# A nanobody's CDR3 against PTS sugar transporter subunit IIB

Target, PTS sugar transporter subunit IIB: MKPTILVCCASSVATSTIVAGKVREILDDQGFDVEVIQSSFAEMNSKIEMRHPCLIMVTGAVSTPEDIPALVATPFLTGIGKEAIIEKMCEIVGQAVAGK

Starting binder, a nanobody numbered sequentially along its chain: QVQLVESGGGLVQAGGSLTLSCVASGRLDSTWAVGWFRQAPGKEREFVAAILWSGSETNYADSVKGRFTISRDDAKNTVYLQMNSLKPEETAVYYCAAFNVGAIVTARNALDYWGQGTQVTVSS

Predicted structure:
């Protein structure tokens, strides 16, 4: 079963799509086979319960469950701090692929 | 918790200049970045410029490169956006936002904060 990453952005659907695309591209380049799904803030908890993501990427002020790692996705929009977020993302996904 | 207050907006003629300021209430360190976004009527909010608080990394939207400069004053906990050669299409509400880039988001922590915005109007 391949890991699922949930992308949830406050500002727009276009922002979520940009973040999801960058996440897919980076993880494909690292050789990870993952599923990336998008969510509105309103649908986030329902999608978490249905899909059990290993990682949540967020923008905006939102609370996420404590048992699922979450990373701020804003560096993918601004280009600032992108390397640190990519490193953390790959670490978390790598642990999920390895069987947790 | 960080609160952000923008100032310096106003009316300016095309080709003119403005300096926007964003003052943060909390102390920022090298794990924070501050950026400017703008939203024109009927359009989505778009990225303008951002700076890592260390000063070591900046980024600009292609549409403003060479005309806008982002900078910071650590002692005043303030970020500036110098806008030169302004165009009418740059009329928008400009928002300051602060982001902690060194922390993992948890259920009770928000990692980005936004100001209420300052209006910039560029007349042709």
């Amino acid at each position: 079963m391949k890991p699922t990453i949930l992308v949830c952005c406050a500002s727009s659907v276009a922002t979520s799509t940009i973040v999801a695309g960058k996440v897919r591209e980076i993880l494909d380049d690292q050789g990870f086979d993952v599923e990336v799904i998008q969510s509105s803030f309103a649908e986030m908890n329902s999608k978490i319960e249905m899909r059990h993501p290993c990682l949540i990427m967020v923008t905006g002020a939102v609370s996420t469950p404590e048992d699922i790692p979450a990373l701020v996705a804003t560096p993918f929009l601004t280009g600032i701090g992108k390397e640190a977020i990519i490193e953390k993302m790959c670490e978390i996904v790598g642990q999920a692929v390895a069987g947790k | 918790q960080v609160q952000l207050v923008e100032s310096g907006g106003g009316l300016v003629q095309a080709g003119g200049s403005l300096t926007l300021s964003c003052v943060a209430s909390g102390r920022l360190d090298s794990t924070w970045a501050v950026g400017w976004f703008r939203q024109a009527p009927g359009k989505e909010r778009e990225f303008v410029a951002a700076i890592l608080w260390s000063g070591s990394e900046t980024n600009y939207a292609d549409s403003v490169k060479g005309r806008f400069t982002i900078s910071r004053d650590d002692a005043k906990n303030t970020v500036y956006l110098q806008m030169n050669s302004l165009k009418p299409e740059e009329t928008a509400v400009y928002y300051c936002a602060a982001f902690n880039v060194g922390a993992i988001v948890t259920a009770r922590n928000a990692l980005d904060y936004w100001g209420q915005g300052t209006q910039v109007t560029v007349s042709s």

The structures and binding effects below are plausible, but all of them are computed predictions, not measurements.

## Early CDR3 and the target's T74 to I80 stretch

With F99->Y in place in CDR3, predicted binding to the target is far stronger than for the starting design. F99 packs against the target's T74 and T78, on a helix. Y99 keeps both, adds P75, and hydrogen-bonds to T78 and to the backbone of I80. The likely reason is that tyrosine keeps the aromatic ring and adds a polar hydroxyl. Y99 is carried forward, and this variant becomes the current lead.

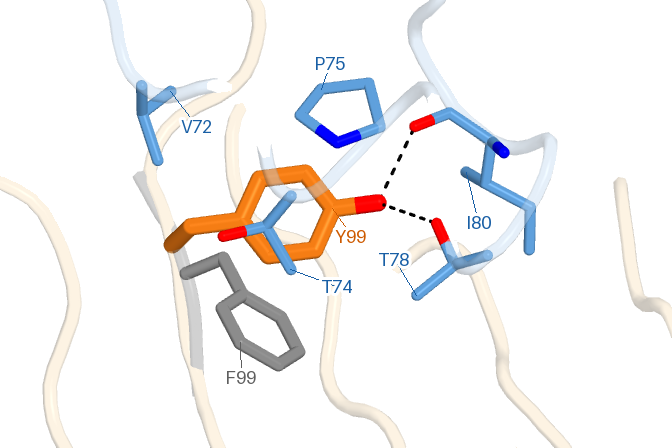
Close-up of F99->Y, with the old side chain in gray, the new one in orange and the target's V72, T74, P75, T78 and I80 in blue. Throughout, dashed lines are the polar contacts of just the one model drawn; a bond that most other predictions lack is treated as absent in the text.

## Across CDR3, from G60 to I80 of the target

For the variant with R108->G and D112->E, both in CDR3, predicted affinity stays about level with the current lead. R108 forms a salt bridge with the target's E66, and G108 makes only slight contact there. E112 keeps D112's hydrogen bonds to T74 and to the backbone of G60, but trades packing on V72 for packing on G60. Perhaps the salt bridge contributes little, or the two changes offset each other. The lead stays as it was.

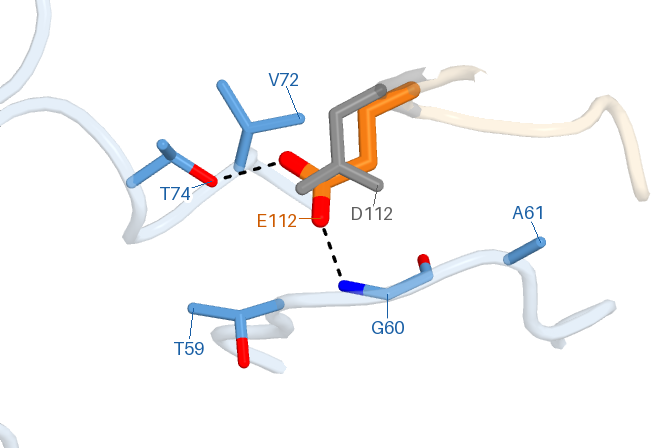
Close-up of D112->E beside the target's T59, G60, A61, V72 and T74.

The binder bearing Y99->N and A107->D is predicted to stick to the target far worse than the current lead. Y99 has its helix contacts and two hydrogen bonds to lose, while A107 packs on the target's T64. The model places neither new residue with confidence, so their contacts cannot be read. Asparagine has no aromatic ring to offer the helix, which may be part of the problem, but the mutations are not separated. Neither is kept.

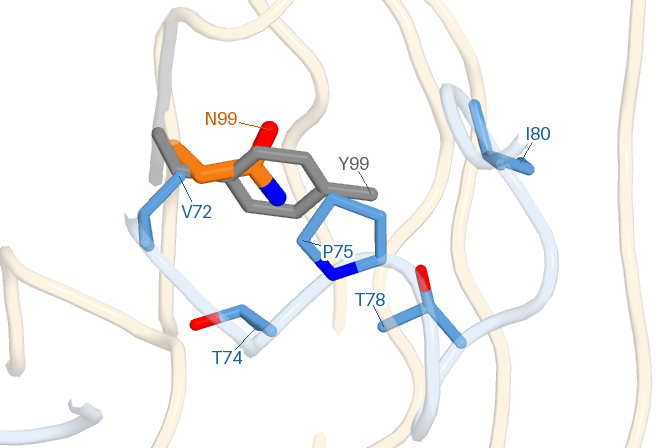
Close-up of Y99->N, with the variant laid onto the earlier design's pose, near the target's V72, T74, P75, T78 and I80.

Of the two, the current lead and the variant with V105->T and R108->Q, neither is the better predicted binder. V105 pairs backbone to backbone with the target's A70, and T105 only grazes that residue. R108 again gives up its salt bridge with E66, leaving Q108 in slight contact with S63 and E66. Losing both interactions at little predicted cost suggests that neither is critical in this context. The lead is unchanged.

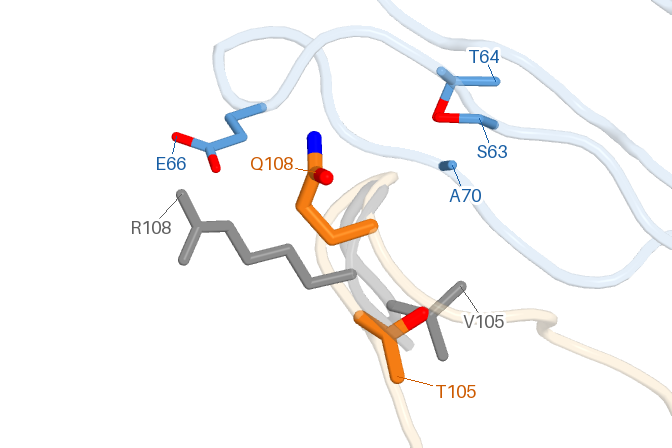
Close-up of V105->T and R108->Q with the target's S63, T64, E66 and A70.

Y99->W, I104->T and V105->A together leave the binder's predicted hold on the target looser than the current lead's. W99 still packs on the helix and bonds to the backbone of the target's I80, but the hydrogen bond to T78 is gone. T104, like I104, makes only light contact, and A105 swaps a backbone pairing with A70 for packing on it. Tryptophan's lack of a hydroxyl may contribute, though the three mutations cannot be told apart. Y99, I104 and V105 stay.

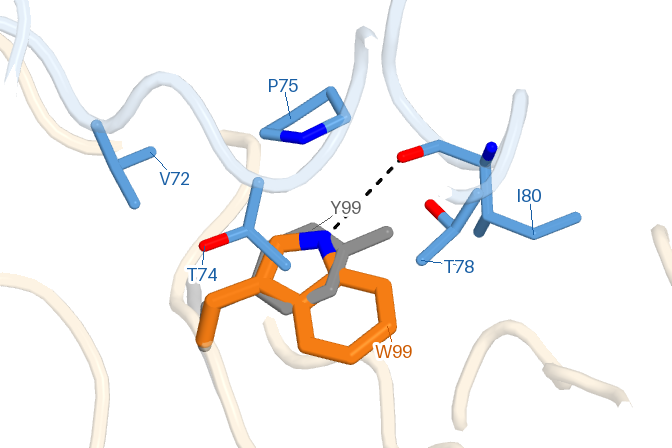
Close-up of Y99->W with the target's V72, T74, P75, T78 and I80.

## The tip of CDR3 and the target's loop from G60 to P69

A107->R, made alone, improves predicted binding relative to the current lead. A107 packs on the target's T64, whereas R107 reaches E66 and P69. Nearby, the backbones of R108 and A110 now pair with T64 and V62. A positive side chain plausibly suits the neighborhood of the acidic E66. R107 is carried forward in the new lead.

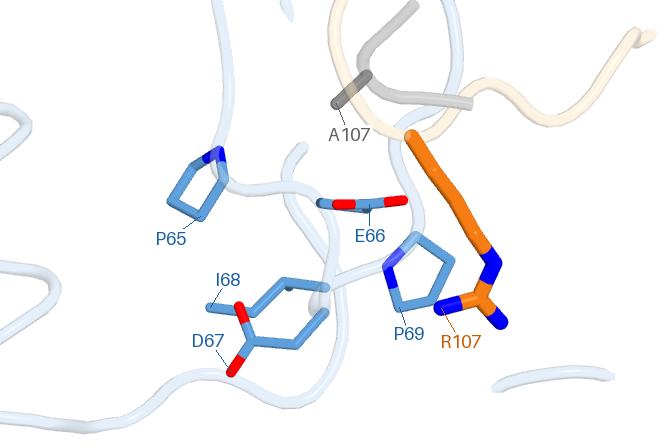
Close-up of A107->R, with the old binder laid onto the new pose, near the target's P65, E66, D67, I68 and P69.

With A110->L in place, predicted binding to the target is weaker than for the current lead. L110 still packs on the target's A61, but the backbone pairing with V62 disappears. Elsewhere, A103 loses A84 and I85, and T106 loses its pairing with A70, while N59 gains I80 and I104 gains L71 and K88. The larger side chain may disturb its neighbors in this version of the loop. A110 stays.

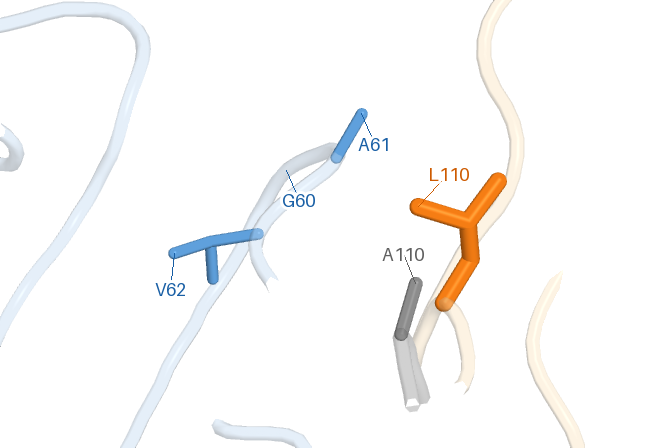
Close-up of A110->L beside the target's G60, A61 and V62.

For the variant with Y99->W and A110->E, predicted affinity falls far below that of the current lead. W99 again keeps its packing and its bond to the backbone of the target's I80 but loses the one to T78. E110 still packs on A61 without the backbone pairing to V62. New contacts from A33 and N59 to I80 do not rescue it. A charged side chain against a small nonpolar alanine is probably a poor match, though W99 may share the blame. The lead stands.

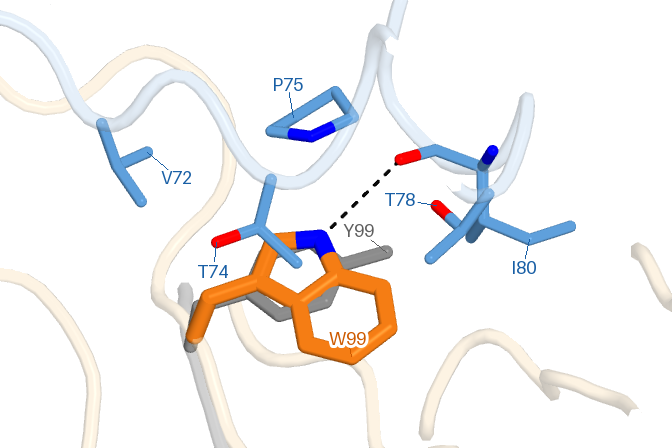
Close-up of Y99->W with the target's V72, T74, P75, T78 and I80.

The binder bearing R108->G alone is predicted to stick to the target better than the current lead. R108 has a salt bridge with the target's E66 and a backbone pairing with T64; G108 has only slight contacts with S63 through E66. Meanwhile D112 gains hydrogen bonds to T59 and to the backbone of A61, and Y99 gains packing on V72. With R107 already near E66, a second arginine may be dispensable. G108 joins the lead.

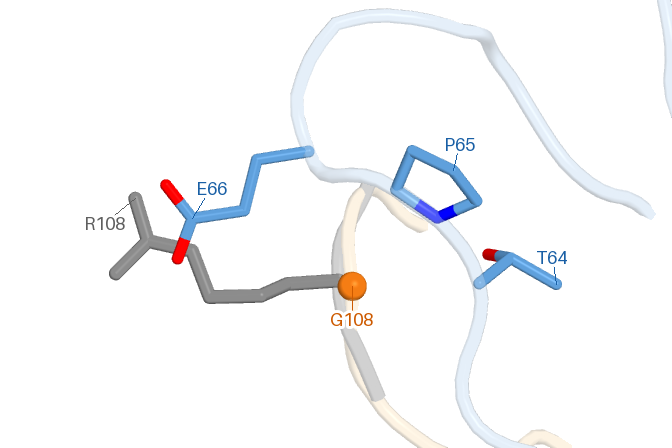
Close-up of R108->G near the target's T64, P65 and E66.

## The A70 to V72 strand and the I80 edge

Of the two, the current lead and the L111->F variant, the lead is the better predicted binder. L111 packs on the target's A70, L71 and V72, a strand, while F111 merely brushes V72. I104 gains contacts with V72, A84 and I85, but A103 loses the latter two and Y99 loses packing on T78. The bulkier aromatic ring apparently fits this nonpolar site less well than leucine. L111 stays.

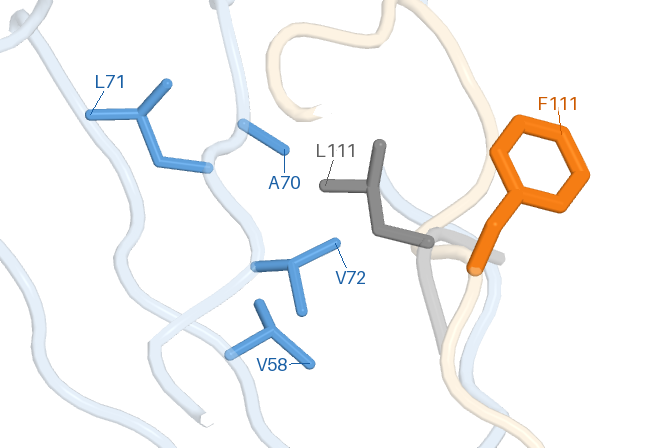
Close-up of L111->F with the target's V58, A70, L71 and V72.

L52->V in CDR2, combined with D112->E in CDR3, leaves the predicted hold on the target much looser than the current lead's. L52 packs on the target's I80, which V52 scarcely reaches. E112 keeps the bonds to T74 and to the backbone of G60 but loses those to T59 and to the backbone of A61. Valine's smaller side chain and glutamate's extra length may both count against the pair. Neither mutation is kept.

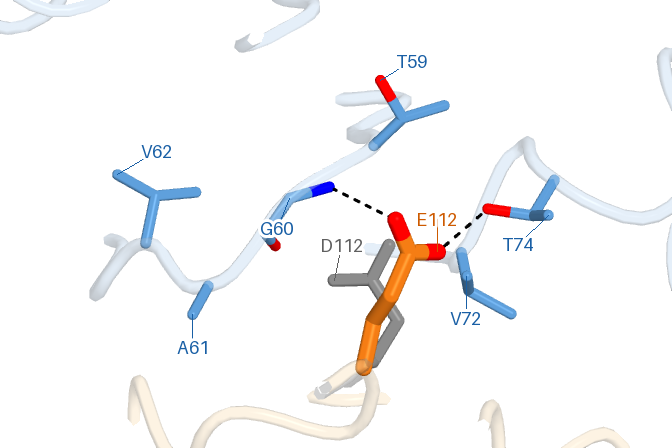
Close-up of D112->E with the target's T59, G60, A61, V62, V72 and T74.

E57->P in CDR2 and T106->G in CDR3 together improve predicted binding relative to the current lead. E57 packs on the target's I80, and P57 only skims it. G106 keeps T106's backbone pairing with A70. Elsewhere, Y99 loses packing on T78 and R107 loses packing on E66, so the contacts do not explain the gain. Both mutations enter the lead, with their separate effects unknown.

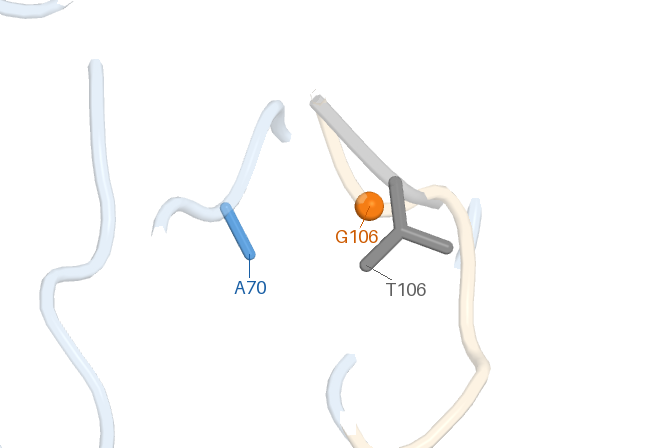
Close-up of T106->G beside the target's A70.

## Return to the G60 to P69 loop

With R107->P and D112->E in place, predicted binding to the target is far weaker than for the current lead. P107 packs on the target's E66 instead of P69, and E112 again lacks the bonds to T59 and to the backbone of A61. V105 also loses P69 and K88, and A103 loses A84. Removing the positive charge near E66 may hurt, but D112->E clouds the comparison. R107 and D112 stay.

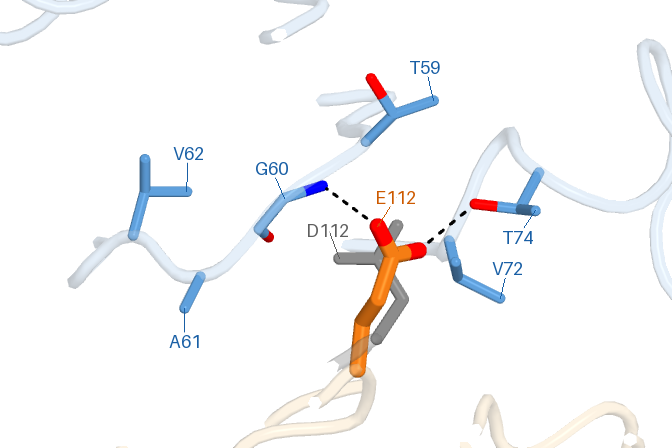
Close-up of D112->E with the target's T59, G60, A61, V62, V72 and T74.

For the variant with I104->R, R107->D and G108->S, predicted affinity falls relative to the current lead. R104 touches the target's A70 and L71 as lightly as I104 does. D107 leaves P69 for E66, where S108 also packs. Setting aspartate against glutamate brings like charges together, a plausible penalty within this trio. The lead is unchanged.

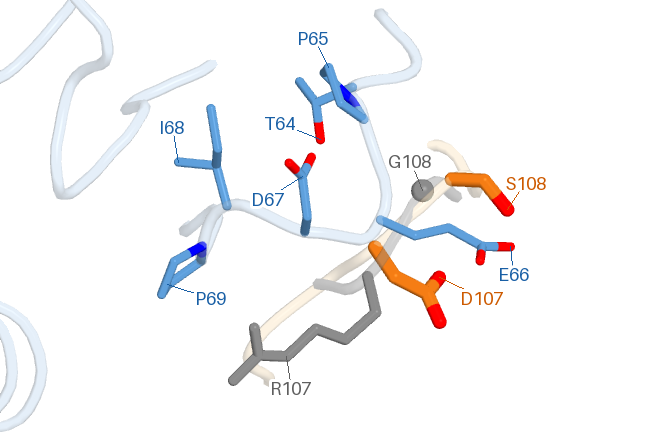
Close-up of R107->D and G108->S with the target's T64, P65, E66, D67, I68 and P69.

The binder bearing N109->G is predicted to stick to the target about as well as the current lead. N109 lightly touches the target's V62 and S63; G109 does the same and also reaches T64. So little contact is at stake that a level result is unsurprising. N109 remains in the lead.

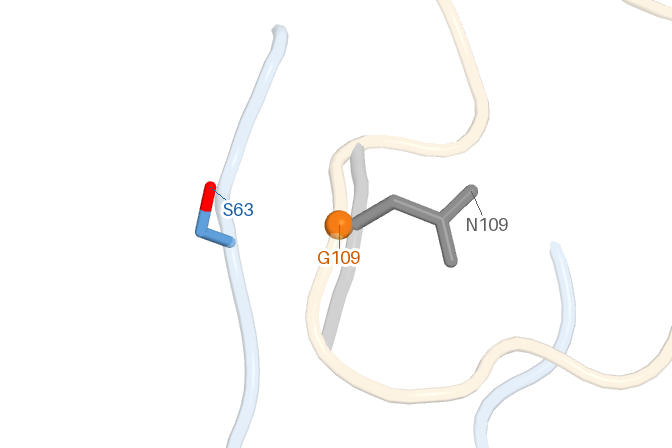
Close-up of N109->G beside the target's S63.

Of the two, the current lead and the variant with V101->T, N109->G and A110->L, the variant is the better predicted binder. T101 keeps V101's packing on the target's G81. G109 now makes backbone hydrogen bonds to T64, G108 makes them to T64 and P65, and L110 packs on A61, V62 and S63. L111 also gains V58. Small glycines may let the loop lie closer, but the credit belongs to the set. All three mutations are carried forward.

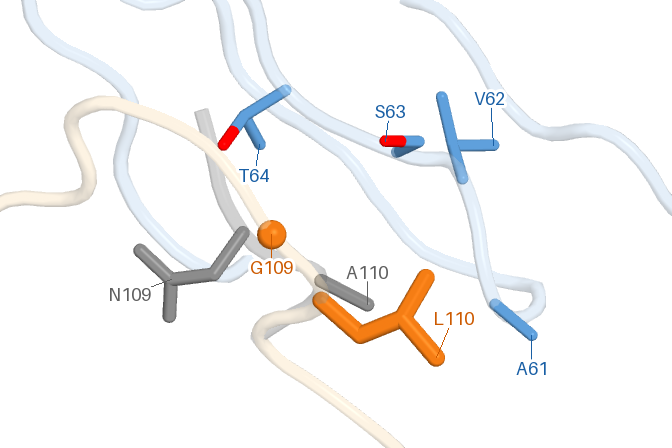
Close-up of A110->L and N109->G with the target's A61, V62, S63 and T64.

This last variant is the best design overall, and is predicted to bind far more strongly than the start. It carries E57->P, F99->Y, V101->T, T106->G, A107->R, R108->G, N109->G and A110->L.

Final design: QVQLVESGGGLVQAGGSLTLSCVASGRLDSTWAVGWFRQAPGKEREFVAAILWSGSPTNYADSVKGRFTISRDDAKNTVYLQMNSLKPEETAVYYCAAYNTGAIVGRGGLLDYWGQGTQVTVSS

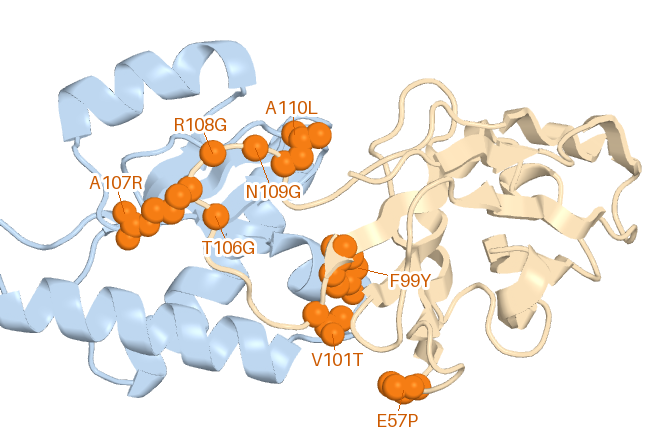
The whole final complex, with the target pale blue, the binder pale orange and the side chains that differ from the start shown as orange spheres.

## What this target wants from a binder

The predictions favor an aromatic side chain with a hydroxyl at position 99, facing the target's T74, P75, T78 and I80. Tyrosine beats phenylalanine directly; tryptophan and asparagine appear only in weaker combinations.

Near E66, arginine at 107 beats alanine on its own, while aspartate and proline occur in losing sets. Once R107 is present, glycine at 108 is favored over a second arginine, even at the cost of a salt bridge.

Against the A70 to V72 strand, leucine at 111 is favored over the larger phenylalanine. At 112, aspartate looks the safer choice for bonding around T59, G60 and T74: glutamate is neutral in one pairing and accompanies large losses in two others. Leucine at 52 probably helps cover I80, though valine is tried only alongside D112->E.

Position 110 depends on its surroundings. Leucine hurts alone in an earlier lead, yet belongs to a winning set with G109 and T101, and glutamate appears only in a poor pair. Glycine at 106 and proline at 57 are favored together, without a clear reason.

The predictions advise against placing negative charge near E66, oversized rings at 111, and judging a contact by its presence alone.